The target was a bacterial luciferase-like domain-containing protein.

Target sequence: MRFGIFYEHQLPRPWHEDSERQLIQDALDQVELADQLGIDYVWEVEHHFLEEYSHSSAPEVFLAACSQRTKNIRLGHGIILTAPHYNHPARTAERVAMLDLVSNGRVEFGSGESGSIAEMGGYHIDPPLKRPMWREGLEVALRCMTETPFPGYEGTYVSMPPRNVVPKPVQKPHPPLWVACSRRETILLAAQAGIGALTFAFIDPEEARTWVRDYEQTLADSCVPIGKAVNPQVACVTPMMLHRDERTAIARGLEGGNFFGYSLSHY

Starting nanobody binder: QLQLVESGGGLVQAGGSMRLSCAASGSIANYVMGWHRQAPGKQRELVAAIFGDRTHYDDSVKGRFTISRDNTKNTVYLQMNSLKVEDTAVYYCARISMLGGGKFYWGQGTQVTVSS

The predicted pose of the binder on its target:
């Protein structure tokens, strides 16, 4: 069984002058210790404009700092937003590849859509279009990572002329892919795309086993890989990994707090 | 809300042994727990940590100190053997919280003094 730690960089008010610096420095110390303890993954979110909920708007910078303080822990985007309005897909590819290089091949590439009106509104994303935007952005980023030269692309949301996109990642053909999953439907989407399912929902262990079985069956029956390699993994967060008081706080409206996750690739 | 209370410190001769205890007011089962120390005029430094069956020790204490836990008592221990004068410090228990943005929860500390 593999274990991961997950960072939202949540910062409850009141804030003082040093609050954000302390938050980030403490997180770096924790990731270093997690690596020394043999914890397998650190997962970092991308959020924008969400104030107390998250101060993690540049997750690649945090993970890069983690890479220089650690030796073995895998450095996971849990997740980055691949709709082109957040970042041009070439920029996504360049940042993921650079992180993979500075970490000597420890990157896990998780992507997602966002469910926040504040974020989508700030980046002018029409909510019904967020899934096709996520997918096109991801596909173009993957081609930027793997093709030399990138032959250009003309699609619904992205237009890019031919270019040689550098750098390229250490991990070939690209880092392992994941997608954020909050519902059973999205787990099946991950299986159909041949990528890891990174679940952030609190589900009981019996339901988690059902989701893993459904994922494995869908992967076997109807997988059409979105990338050039399959990542057949499911990571789950379960209530048994949280203290009772933390579960109570979450139930009272502290959604998306920090939590442990783990990989169930053998289930 | 979470409280950590250290005990077991005191005066000991070099070469001696001492066991520190840290009682937590809440569960420790699924958390990283650690011992840190701060000598006079020095920065607080990690001594040992535990997560599940996994342990980590600072090189200066490896082979002499043993971290352990009792989840049913919500208690973490530090067994310190072959104590040296340079082990003299205030010892702090810590829990690394995954809520509230990665905050350390600290105890009040217990003094350990090793005499030659």

All structures and binding effects described here were predicted by computation, not measured.

Trial 1 made Ile96Val and Met98Thr in the binder's CDR3. Ile96 had rested against target Gln30 and Leu33, and Met98 against target Ile5. If tested, the variant was expected to come out behind the starting design. Val96 kept only target Gln30, and Thr98 merely grazed target Ile5 and Phe6. Lost hydrophobic contact at either position could have been responsible.

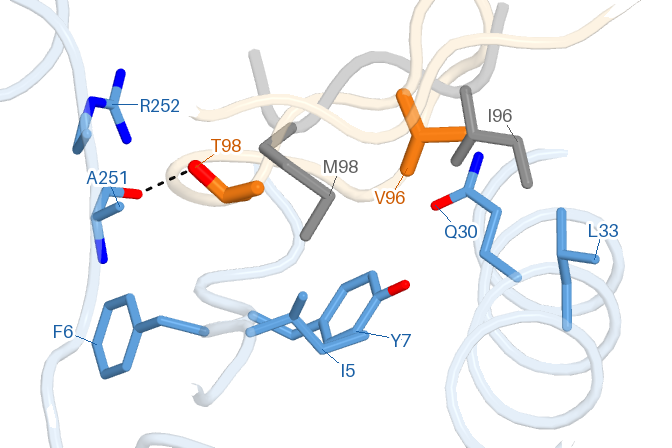
Ile96Val and Met98Thr, with old side chains gray, new ones orange, and target residues including Ile5, Gln30 and Leu33 blue. Only one of the repeated predictions is pictured each time, with dashes for its possible hydrogen bonds; the text goes by what most predictions agree on, which may be fewer bonds.

Trial 2 paired Ser97Tyr with Gly101Asp in CDR3. Ser97 had brushed target Gln30 and Glu246, and Gly101 target His9, Gln10 and Leu23. The binder's predicted hold loosened sharply. Both new residues made only glancing contacts, which did not explain so large a drop.

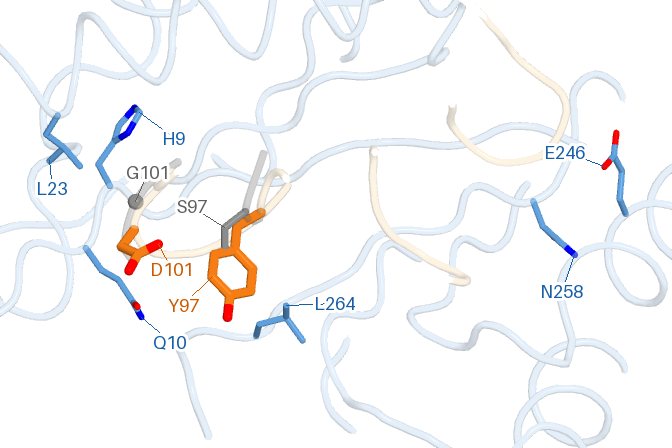
Ser97Tyr and Gly101Asp with target Gln10, Leu23 and Glu246.

Trial 3 made Ala49Val and Phe51Leu in CDR2. Ala49 had sat against target Leu33 and Leu37, and Phe51 against target Phe3 and Ile39. In predicted binding, the running best had a large advantage. The variant could not be placed reliably; crowding at 49 or loss of the aromatic ring may have spoiled the hydrophobic fit.

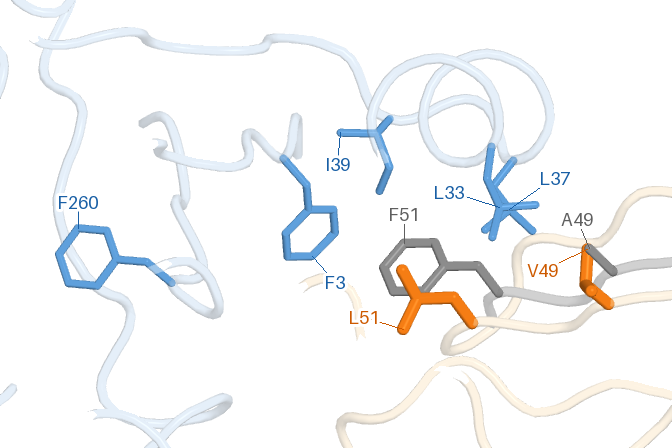
Ala49Val and Phe51Leu with target Phe3, Leu33, Leu37 and Ile39.

Trial 4 made Arg54Lys in CDR2, where arginine had hydrogen-bonded to the backbone of target Gly38. In a test, the variant would be expected to trail the running best. The pose shifted, and Lys54 lay against target Leu37 without that bond, perhaps because lysine lacks arginine's reach and spread of donors.

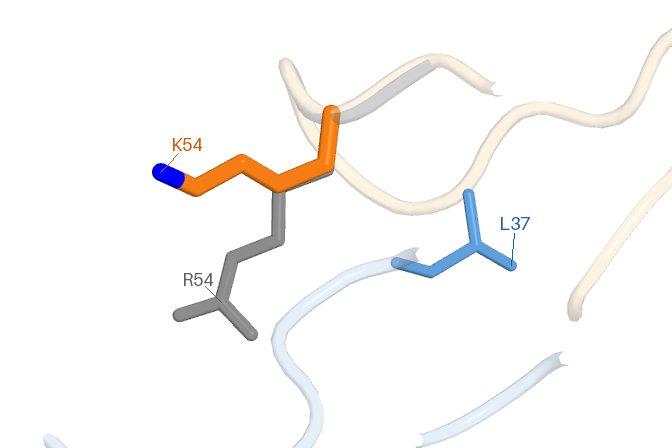
Arg54Lys with target Leu37, the old binder overlaid on the new pose.

Trial 5 combined Phe51Leu and Arg54Met, replacing the ring beside target Phe3 and Ile39 and the donor to target Gly38. The modelled grip weakened greatly. No dependable pose emerged, though methionine cannot donate arginine's bond, and the similar result in trial 3 cast suspicion on Leu51.

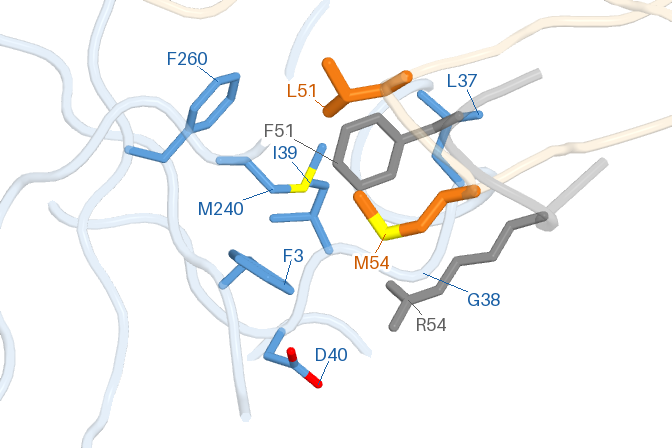
Phe51Leu and Arg54Met with target Phe3, Gly38 and Ile39.

Trial 6 made His56Tyr in CDR2 and Gly102Ala in CDR3. His56 had hydrogen-bonded to target Gln36 and touched target Leu37; the Gly102 backbone had bonded to target Gln30. The computed binding comparison favored the running best. Ala102 kept its bond and met target Asp26, which binder Phe104 lost. Tyr56 added target Leu33 but gave up its hydrogen bond, a plausible cost.

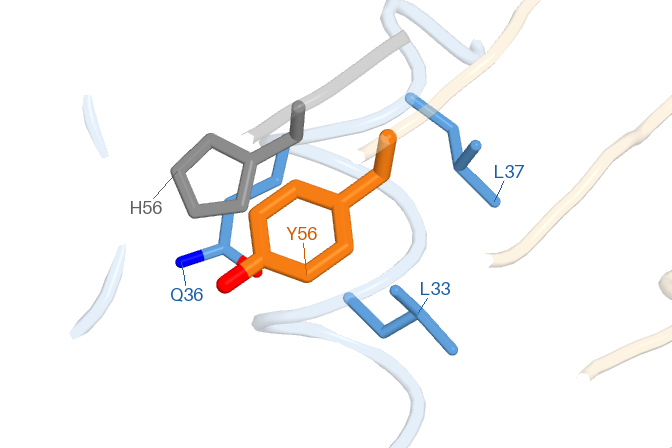
His56Tyr with target Leu33, Gln36 and Leu37.

Trial 7 made Met98Leu, at the residue lying against target Ile5. If tested, the variant was expected to finish far ahead, and it became the running best. In a shifted pose, Leu98 kept that contact and formed a backbone-to-backbone hydrogen bond with target Phe6, which binder Leu99 now also touched. The branched side chain probably seated this version of the loop better along the target strand.

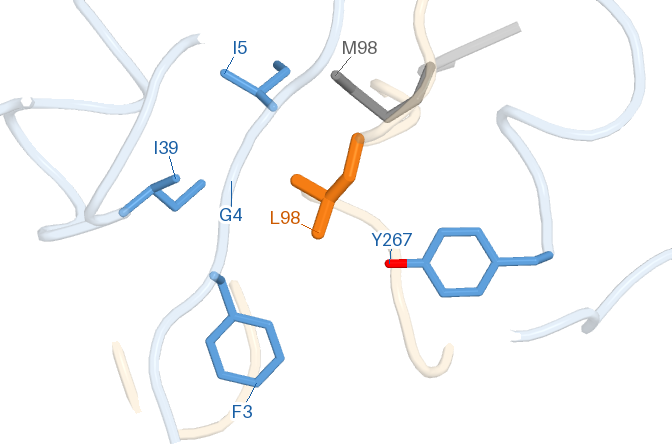
Met98Leu with target Phe3, Ile5 and Ile39, the old binder overlaid on the new pose.

Trial 8 added Ser97Asp to the Leu98 design, in which serine had only skimmed target Ile5. The predicted hold slackened greatly. Asp97 found no stable partner, the pose moved, and Leu98 lost its bond to target Phe6. In this loop sequence, aspartate seemed to disturb its neighbor's alignment.

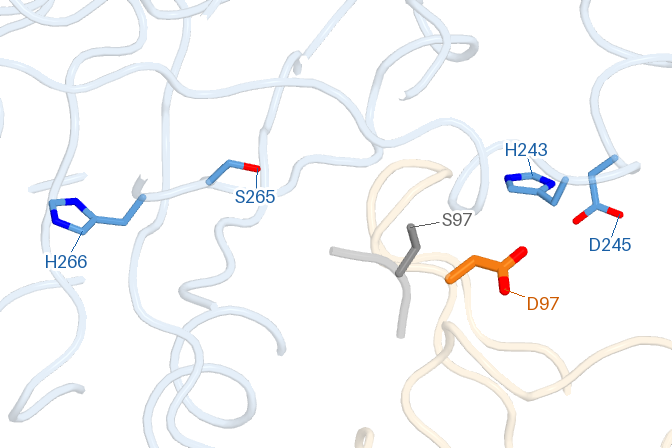
Ser97Asp with target His243, Asp245 and His266.

Trial 9 made Phe51Ser, removing the ring that had met target Phe3 and Ile39. The predicted binding advantage went to the running best by a wide margin. No trustworthy pose was found. A small polar side chain presumably could not cover that hydrophobic patch.

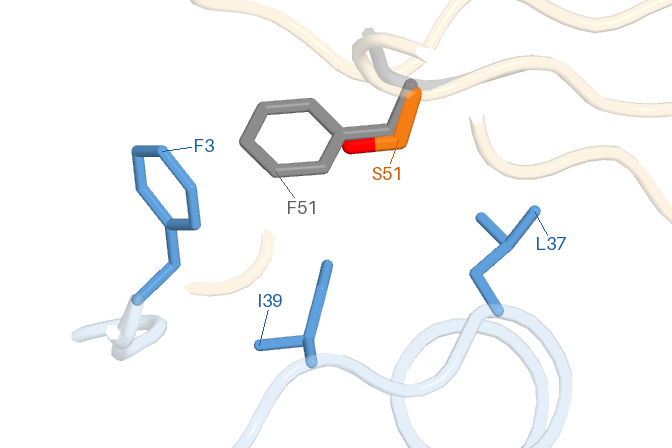
Phe51Ser with target Phe3, Leu37 and Ile39, the variant overlaid on the earlier pose.

Trial 10 paired Arg54Lys with Gly100Tyr in CDR3. Arg54 had touched target Phe3 and Leu37 and bonded to target Gly38; Gly100 had paired backbones with target Phe6. The variant was predicted to fall behind the running best if tested. The binder moved: Lys54 retained only target Leu37, Tyr100 leaned on target Gln10, and binder Gly101 took over the backbone pairing. As in trial 4, losing arginine's bond may have contributed.

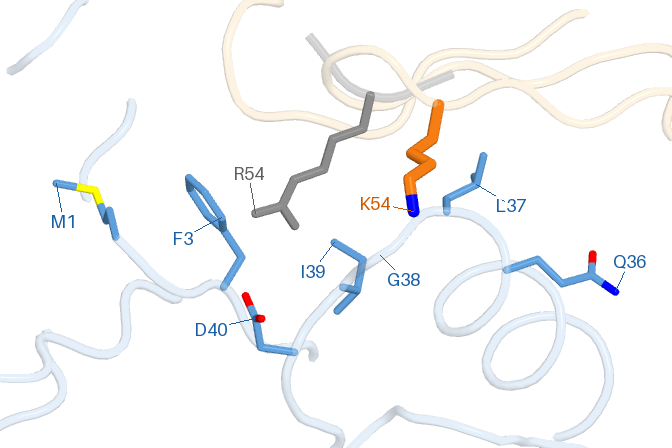
Arg54Lys with target Phe3, Leu37 and Gly38.

Trial 11 made His56Leu and Ser97His. His56 had engaged target Gln36 and Leu37, while Ser97 had grazed target Ile5. The computed hold became much looser. In an altered pose, Leu56 touched target Gln36 without a hydrogen bond, and His97 brushed target Gly256 and Gly257. Either the missing bond or a disturbed CDR3 could have been the cause.

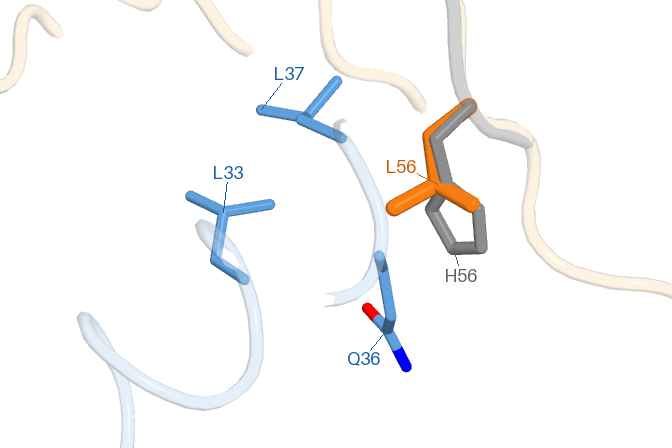
His56Leu with target Leu33, Gln36 and Leu37, the old binder overlaid on the new pose.

Trial 12 made Gly26Leu in CDR1 and Tyr105Ile in CDR3, where neither original residue had lasting target contact. On predicted binding, the running best had the advantage. Leu26 just reached target His243, and Ile105 stayed unengaged. The pose changed and Leu98 lost its bond to target Phe6, suggesting an indirect effect through loop shape.

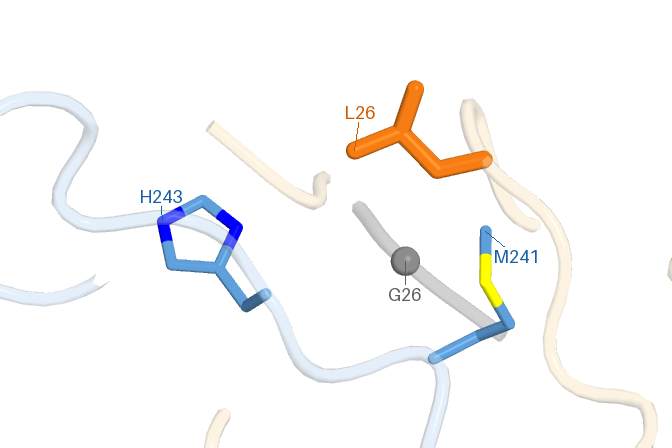
Gly26Leu with target Met241 and His243.

Trial 13 combined Leu98Ile and Tyr105Gln. Leu98 had contacted target Ile5 and bonded to target Phe6; Tyr105 had no regular target partner. A test was expected to place the variant behind the running best. Ile98 kept both interactions and added target Phe259, Gln105 remained free, and binder Leu99 left target Phe6. These mixed changes offered no clear explanation.

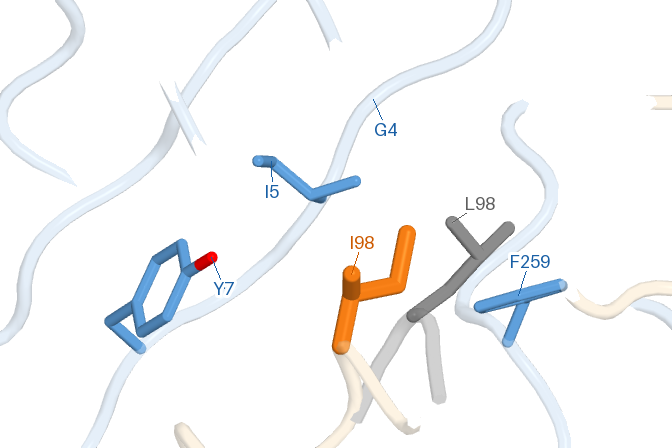
Leu98Ile with target Ile5 and Phe259, the old binder overlaid on the new pose.

Trial 14 made Gly101Ser and Gly102Ala, replacing glycines that had lightly touched target Tyr7, Leu23 and nearby residues. The modelled hold loosened. As the pose shifted, Ser101 lost steady contact and Ala102 only skimmed target Leu23. This stretch may have needed glycine's small size or backbone freedom.

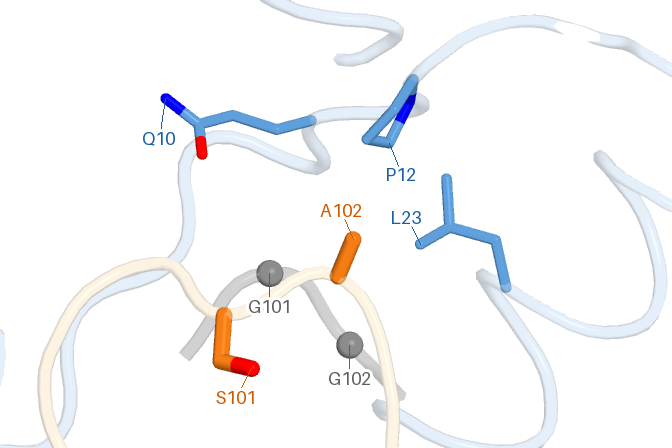
Gly101Ser and Gly102Ala with target Gln10, Pro12 and Leu23, the old binder overlaid on the new pose.

Trial 15 paired Gly52Leu in CDR2 with Leu99Gly in CDR3. Gly52 had made no persistent contact, and Leu99 had rested on target Phe6. The predicted binding advantage went to the variant, and both substitutions were carried forward. In a new pose, Leu52 brushed target Phe3, the Gly99 backbone bonded to target Tyr7, and Gly100 gained a backbone bond with target Glu8. A more flexible loop may have followed the target chain more closely, although neither substitution was tried alone.

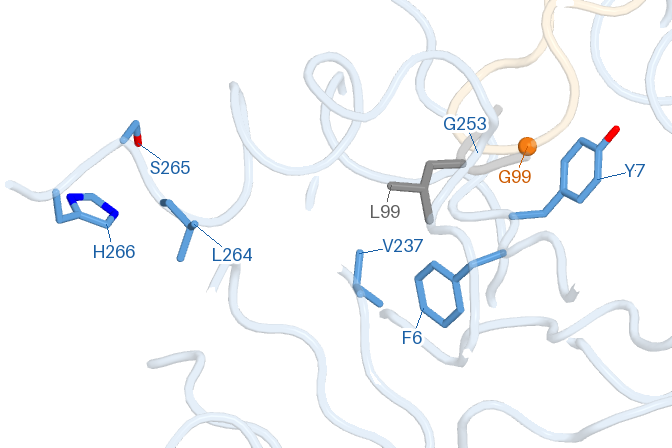
Leu99Gly with target Phe6 and Tyr7.

Trial 16 made His56Tyr and Gly100Ser. His56 had bonded to target Gln36, and Gly100 to the backbones of target Phe6, Glu8 and His9. If tested, the pair was expected to trail the running best. With the binder repositioned, Tyr56 touched target Gln36 without bonding, and Ser100 bonded to target Phe6 and Glu8 but not His9. Poorer hydrogen bonding at either site was a likely reason.

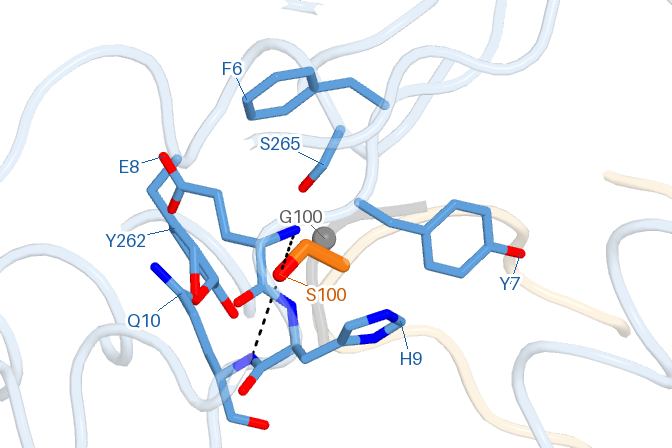
Gly100Ser with target Phe6, Glu8 and His9.

Trial 17 combined Ser97Asp and Leu98Met. Ser97 had grazed target Gln30, and Leu98 had pressed against target Ile5 and Gln30. The predicted hold tightened, and both substitutions were kept. The Asp97 backbone bonded to target Gln30, while Met98 kept leucine's contacts and extended to target Leu33 and Ala34. Each residue had fared much worse earlier, so the benefit probably depended on their pairing or on the setting provided by Leu52 and Gly99.

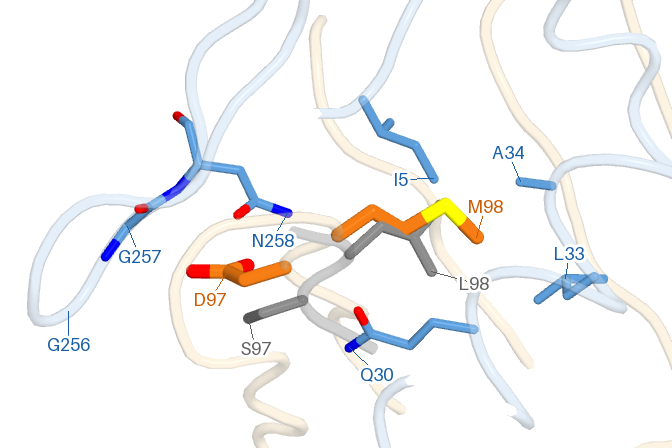
Ser97Asp and Leu98Met with target Ile5, Gln30, Leu33 and Ala34.

The best design overall came from trial 17 and differed from the start by Gly52Leu, Ser97Asp and Leu99Gly. It was predicted to bind far better than the start, with a confidently modelled interface.

Final sequence: QLQLVESGGGLVQAGGSMRLSCAASGSIANYVMGWHRQAPGKQRELVAAIFLDRTHYDDSVKGRFTISRDNTKNTVYLQMNSLKVEDTAVYYCARIDMGGGGKFYWGQGTQVTVSS

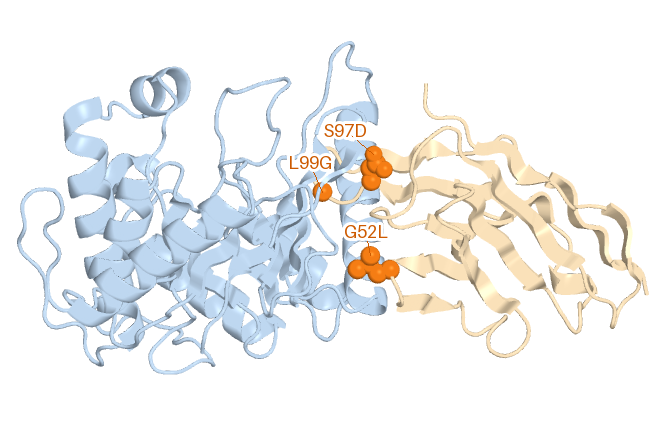
The final complex, with the target pale blue, the binder pale orange and side chains that differ from the start as orange spheres.

The predictions favored a binder that covered the hydrophobic surface around target Phe3, Leu33, Leu37 and Ile39. On the binder, that meant aromatic Phe51, accompanied by Val32, Leu46, Ala49 and Leu52. Two polar side chains bordered this patch: Arg54, bonding to the backbone of target Leu37 and Gly38, and His56, bonding to target Gln36.

In CDR3, they favored Ile96 and Phe104 against the target helix around Gln30, and leucine or methionine at 98, depending on its neighbors, against target Ile5. Glycines at 99 to 102 accompanied backbone bonding to target Phe6 through His9 and to target Gln30. Aspartate at 97 was favored only alongside Leu52, Met98 and Gly99.

The predictions argued against removing the ring at 51 or replacing Arg54. On the less direct evidence of paired substitutions, they also disfavored replacing His56, placing a ring at 97, adding side chains at 100 to 102, and changing Tyr105 despite its lack of target contact.